The target is a phage gp6-like head-tail connector protein from Arcobacteraceae, possibly a single domain of it. Its binding site combines helices, bearing both acidic and hydrophobic side chains, with an extended strand and nearby loops.

Target sequence: MIVQKVVPTQTDIDNILSLAVAKKFIKVIDIEDDTDIQDFINSAITEAQDITNRQFASATYEMYLSNFPGENFKFQKNPVQEIVSIEYMDINGVYQTIDSTSYYLFNEYEVGKIVFNTTPNVQIKNHKQAVRITFKSGYTTNFPADLRQWLKVRVSTLYEFREELTAGVSIAKNNHVDSILQRYRIRS

Starting minibinder: HQRINVLKSKDFILVTIIVFDDDDDDDDDDDDGYFTVTVPVKVNNPTPAQIQAAVELAKKLAQ

Here is the predicted structure of the unmutated complex.
Amino acid sequence: MIVQKVVPTQTDIDNILSLAVAKKFIKVIDIEDDTDIQDFINSAITEAQDITNRQFASATYEMYLSNFPGENFKFQKNPVQEIVSIEYMDINGVYQTIDSTSYYLFNEYEVGKIVFNTTPNVQIKNHKQAVRITFKSGYTTNFPADLRQWLKVRVSTLYEFREELTAGVSIAKNNHVDSILQRYRIRS
Amino acid sequence: HQRINVLKSKDFILVTIIVFDDDDDDDDDDDDGYFTVTVPVKVNNPTPAQIQAAVELAKKLAQ
Repeated sequence: MIVQKVVPTQTDIDNILSLAVAKKFIKVIDIEDDTDIQDFINSAITEAQDITNRQFASATYEMYLSNFPGENFKFQKNPVQEIVSIEYMDINGVYQTIDSTSYYLFNEYEVGKIVFNTTPNVQIKNHKQAVRITFKSGYTTNFPADLRQWLKVRVSTLYEFREELTAGVSIAKNNHVDSILQRYRIRS
Repeated sequence: HQRINVLKSKDFILVTIIVFDDDDDDDDDDDDGYFTVTVPVKVNNPTPAQIQAAVELAKKLAQ
């Protein structure tokens, strides 16, 4: 089970594509559509994240496991920035923290893995949520410029749909595979 | 499998269906792909029923 413990802030979203940059690209000067354009940015980010299987704006996740992850474990929210903590339920049902020096994050081809320097030798409760891993995923720096360009173009397309609907035209459109997003897909 | 992204506004709904073609094949080519369908629908103050109807239309068009 994975839950988003800390959602992206507006600053985290702006790091991916800011309102000002999007407005400059689509050549909108006034502020009347700012709320709509921000919604288009958020939708474009969600769409690209779903297609690529990536987290763009930084987010903190909590993951629950019945036991410590094995050698074949892979994070499902990538890229992984850091492992914040690994915790286990003791026999009393109380979470205890594993020493952070006993493991490290290993990013293999943009997929995060956990490497234990010392195998955990603790009494763990038999529970579906016996292990809790807190981690951060997304981009803080070096968000790919071609992904940002795709987002700009997608916001422009969504803005055009709004304009067409305002003119009383309802259009169903098929989009083909975009080679930029296809190249960035993480398949696990 | 599919992912569904719904953008709703006061005056419209945009439904994007993402369809993944992740079937294995035996020739070892990595031909996994995807396509999307975006369906804009003009509707003022959309109700949950109207949103679901737009989603169902988008699913049909994505077939």

All structures and binding effects here are computed, not measured. Each trial modifies the baseline, the best design so far. Substitutions always refer to the binder.

Trial 1. What do F20D, Y34M and T38I do together?

Prediction: They strongly destabilize the complex, leaving no reliable pose. The binder's strand residues F20 and Y34 normally cover target I51, while its T38 hydrogen-bonds to target R154. Losing aromatic cover or that hydroxyl could each be responsible.

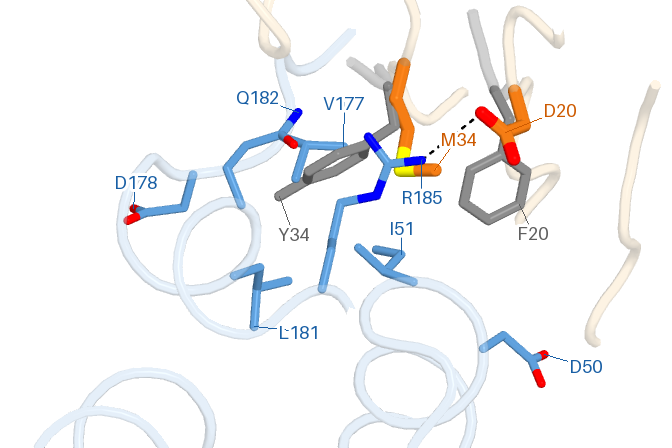
Y34M and F20D near target I51, V177 and R185, with old side chains gray, new ones orange and target residues blue. Here and below, any dashes link polar atoms that lie close in one sampled model; the discussion ignores those that don't recur across predictions.

Trial 2. How does the binder fare with F12Y, L14I and I18H?

Prediction: The combination is severely damaging, and its placement is uncertain. All three original residues share a strand: F12 packs against target F40, R162 and L165, L14 against F161, and I18 against E47 and I51. Added polarity or altered branching may spoil this fit.

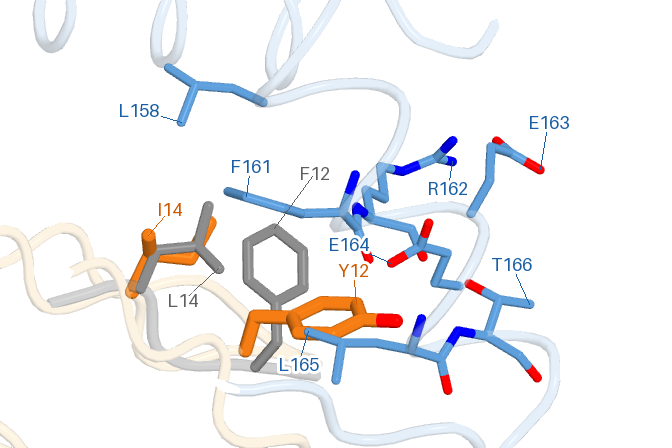
F12Y and L14I, overlaid on the baseline pose, near target F161, R162 and L165.

Trial 3. What is the effect of D31G?

Prediction: It is tolerated, and the baseline stays. Neither residue at this loop position holds a steady target contact. The salt bridge from binder D22 to target R185 disappears, apparently at little cost.

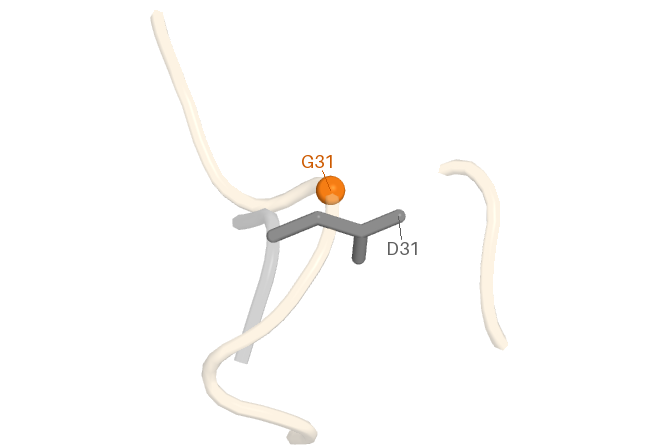
D31G, with no target residue close enough to draw.

Trial 4. What happens with F20V alone?

Prediction: The complex is greatly destabilized, with no dependable pose. Valine is hydrophobic but probably too short to replace the ring lying against target I51 and R185. Losing that ring may also account for trial 1.

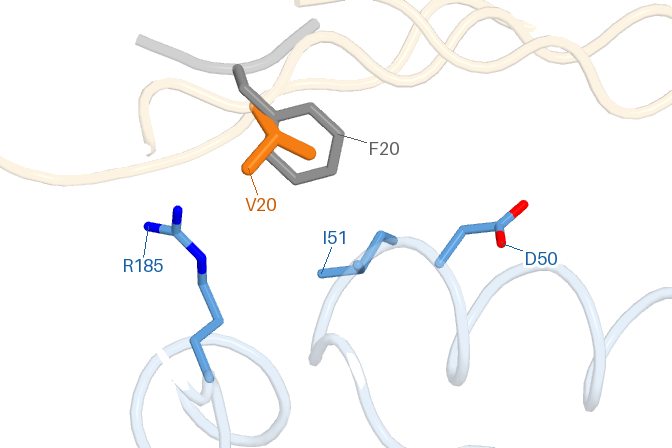
F20V beside target D50, I51 and R185.

Trial 5. What does D32W do to binding?

Prediction: The effect is neutral. This loop position trades a backbone hydrogen bond with target Q182 for packing against Q182 and R185, seemingly an even exchange. D32 stays.

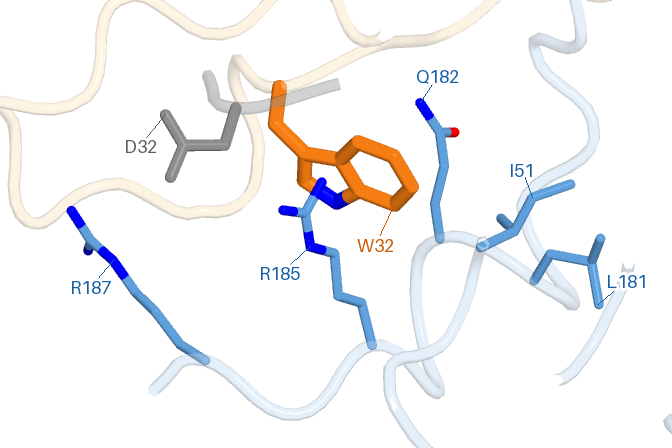
D32W near target Q182, R185 and R187.

Trial 6. How does V37D affect the complex?

Prediction: It is damaging. Valine only grazes target K173 and N174, and aspartate gains no firm contact. Binder D22 also loses its salt bridge, but that was harmless in trial 3. Aspartate's poor fit to strand structure is a likelier cause.

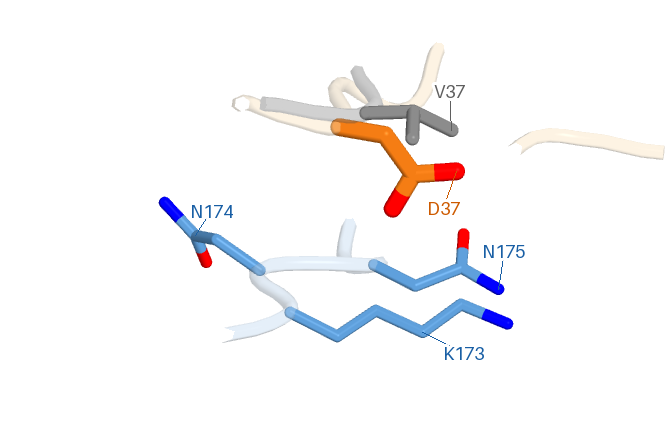
V37D alongside target K173, N174 and N175.

Trial 7. What follows from T36I, in the same strand?

Prediction: The substitution is tolerated without improving the baseline. Packing on target I51 replaces a backbone hydrogen bond to target N175. Binder T16 gains a hydrogen bond to target E47 while binder N5 loses one to target S43, so the changes may cancel.

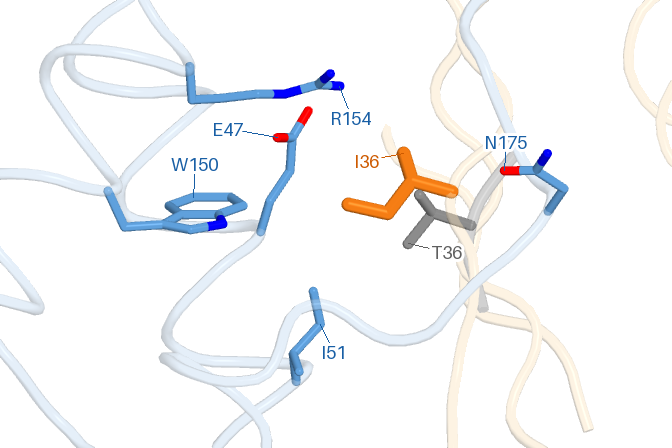
T36I near target E47, I51 and N175.

Trial 8. What does F12K do?

Prediction: It destabilizes the complex. Lysine forms salt bridges with target D36 and D39 but abandons the ring's contacts with target F40, R162 and L165. The pose shifts, binder N5 and L7 lose contacts, and binder D11 approaches the like-charged target D36. The new charge pairs apparently cannot repay these losses.

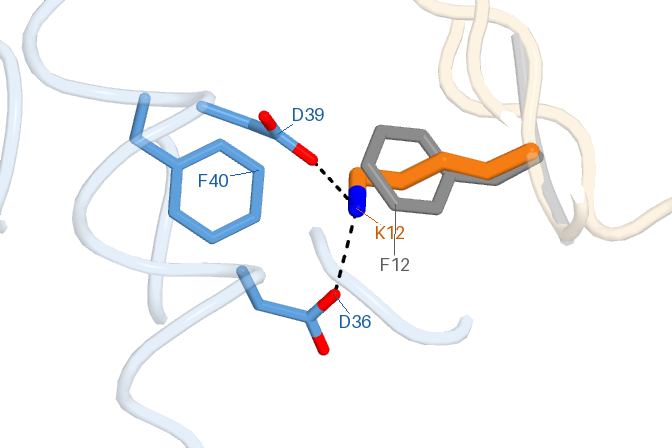
F12K near target D36, D39 and F40, with the old binder overlaid on the new pose.

Trial 9. What about S9K, in the first strand?

Prediction: This substitution is advantageous and enters the baseline. Serine barely reaches target D36, whereas lysine packs against it and forms salt bridges with both D36 and D39. Binder L14 also gains packing on target L158. Unlike F12K, this reaches the acidic pair without sacrificing a hydrophobic contact, which probably explains the difference.

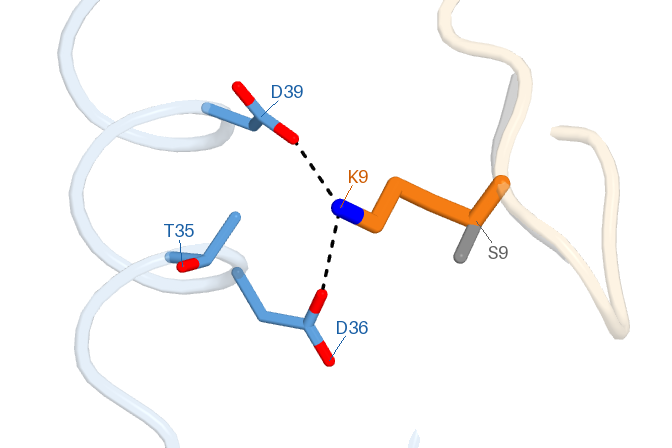
S9K beside target T35, D36 and D39.

Trial 10. How do K9N, T16Y and I18L fare together?

Prediction: They are highly damaging, and no convincing pose emerges. Neutral asparagine cannot keep the new salt bridges. Tyrosine replaces a small hydrogen-bond partner of target R154, and leucine reshapes the contact with target E47 and I51. Their separate costs are unknown.

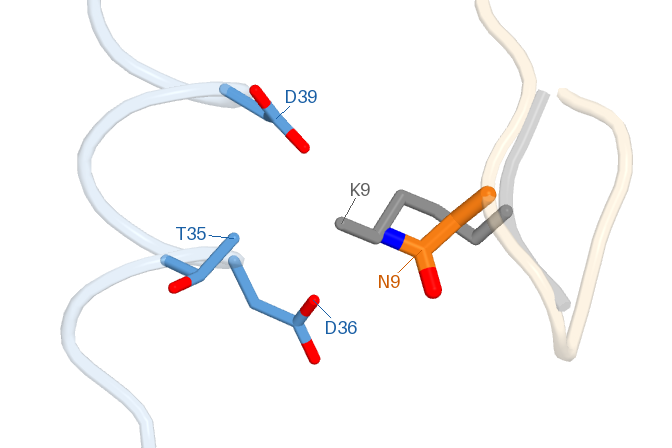
K9N, overlaid on the baseline pose, near target D36 and D39.

Trial 11. What results from F12T, D22T and T36S?

Prediction: The complex is sharply destabilized and its pose unresolved. The binder gives up the F12 ring and the charge pairing D22 with target R185, while its T36 makes only glancing contacts in this baseline. Trial 8 makes the ring a plausible suspect.

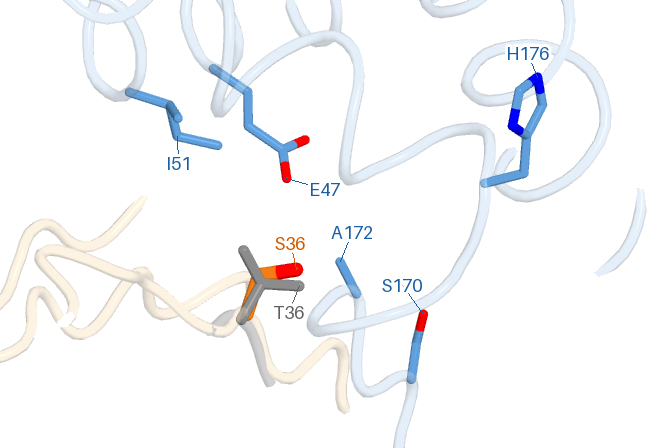
T36S near target E47, I51 and H176.

Trial 12. What does D31G do with K9 in place?

Prediction: Again it is tolerated, and not kept. The position still has no steady target contact, and binder P40 loses its packing on target I171 with little apparent consequence.

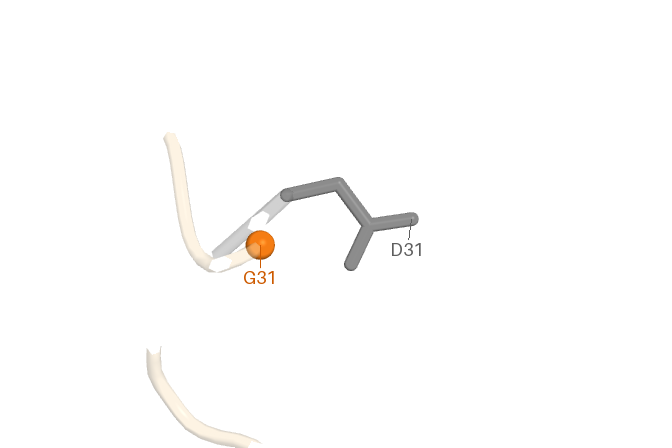
D31G, with no target residue within drawing range.

Trial 13. How does F35Y affect binding?

Prediction: Stability is essentially unchanged, so F35 stays. Both rings merely brush target N175 and V177 from the binder's third strand, and the added hydroxyl finds no target partner.

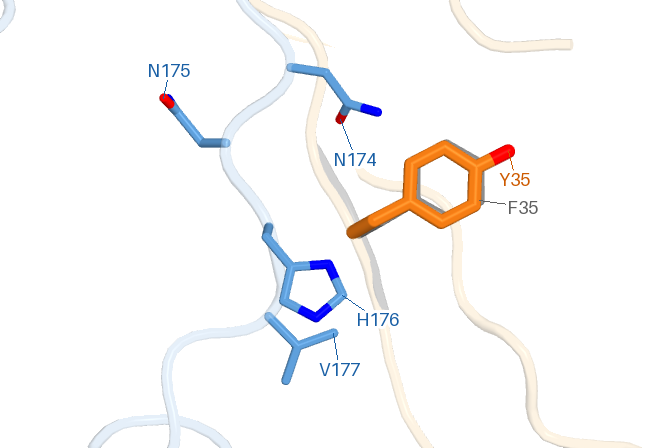
F35Y next to target N175, H176 and V177.

Trial 14. What is the joint effect of N5K, G33Q and Y34Q?

Prediction: Severe destabilization follows, without a trustworthy pose. In the baseline, binder N5 hydrogen-bonds to target S43, the G33 backbone bonds to target R185, and Y34 packs on target I51, V177 and L181. Polar glutamine probably covers that patch poorly, though the other substitutions may contribute.

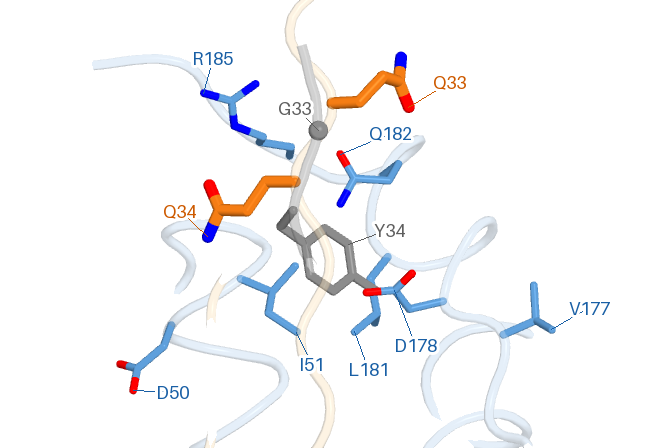
Y34Q and G33Q near target I51, L181 and R185.

Trial 15. What do N5S, L14H and Y34L do?

Prediction: This set is very damaging and leaves the binding mode unclear. Serine shortens the side chain reaching target S43, histidine brings polarity to target L158 and F161, and leucine removes the ring beside target I51. No single cause can be assigned.

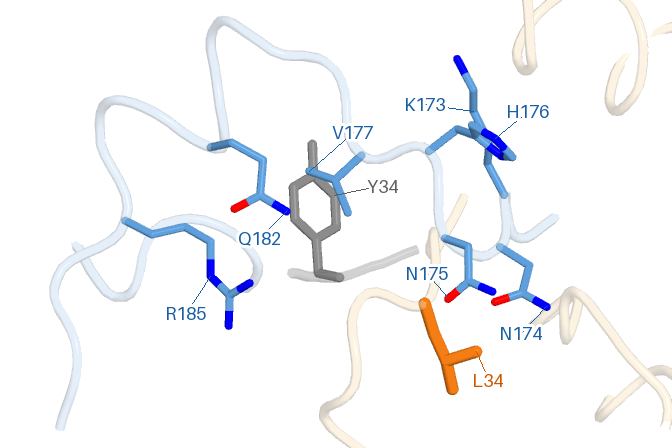
Y34L near target H176, V177 and Q182.

Trial 16. How does the complex respond to D31G, P40M and L61V?

Prediction: It is strongly stabilized, and all three are kept. Binder P40 touches only target L165 and I171. Methionine reaches target F40, F161, R162 and L165, and forms a backbone hydrogen bond with S170, plausibly helped by the amide hydrogen that proline lacks.

In the binder's helix, V61 packs on target I171 and K173 and hydrogen-bonds to K173 through its backbone, where L61 had no steady contact. Binder G31 only skims target V177. Elsewhere, binder N5 switches from target S43 to D50, and binder T16 loses its bond to target R154. D31G alone was neutral, which points toward P40M and L61V, but neither is tested separately.

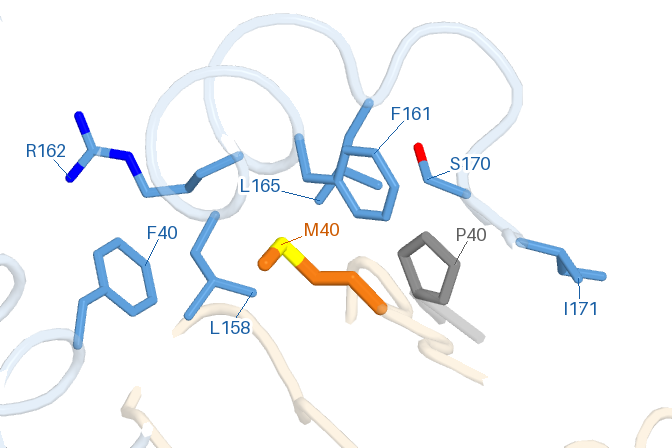
P40M among target F40, F161, R162, L165 and S170.

The best design carries S9K, D31G, P40M and L61V. It is predicted to be far more stable in complex than the start, with a confidently modelled interface.

Final sequence: HQRINVLKKKDFILVTIIVFDDDDDDDDDDGDGYFTVTVMVKVNNPTPAQIQAAVELAKKVAQ

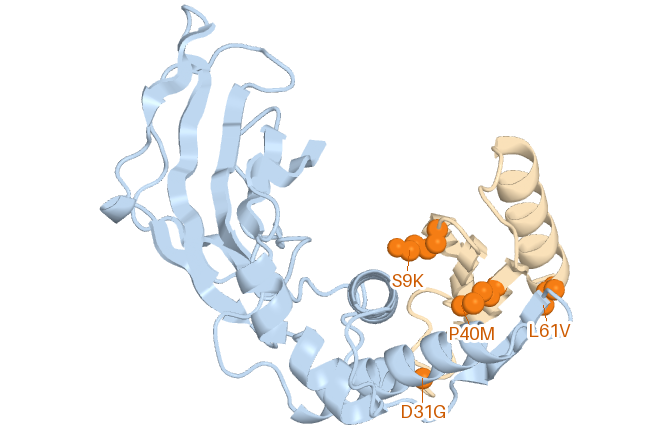
The final complex, with the target pale blue, the binder pale orange and side chains that differ from the start as orange spheres.

For this target, the predictions favor aromatic rings at binder position 20, against target I51 and R185, and at position 12, against target F40 and R162. They also favor lysine at 9, facing target D36 and D39. Evidence from combined substitutions supports keeping the binder's hydrophobic L14 and I18, aromatic Y34 and hydrogen-bonding T38, and adding methionine at 40 with valine at 61. The binder's third strand should remain able to pair with the target's backbone from G168 to N174.

Binder positions 31, 32, 35 and 36 accept some variation with little predicted gain. Avoid shrinking F20, placing aspartate at 37, or trading the packing of F12 for salt bridges.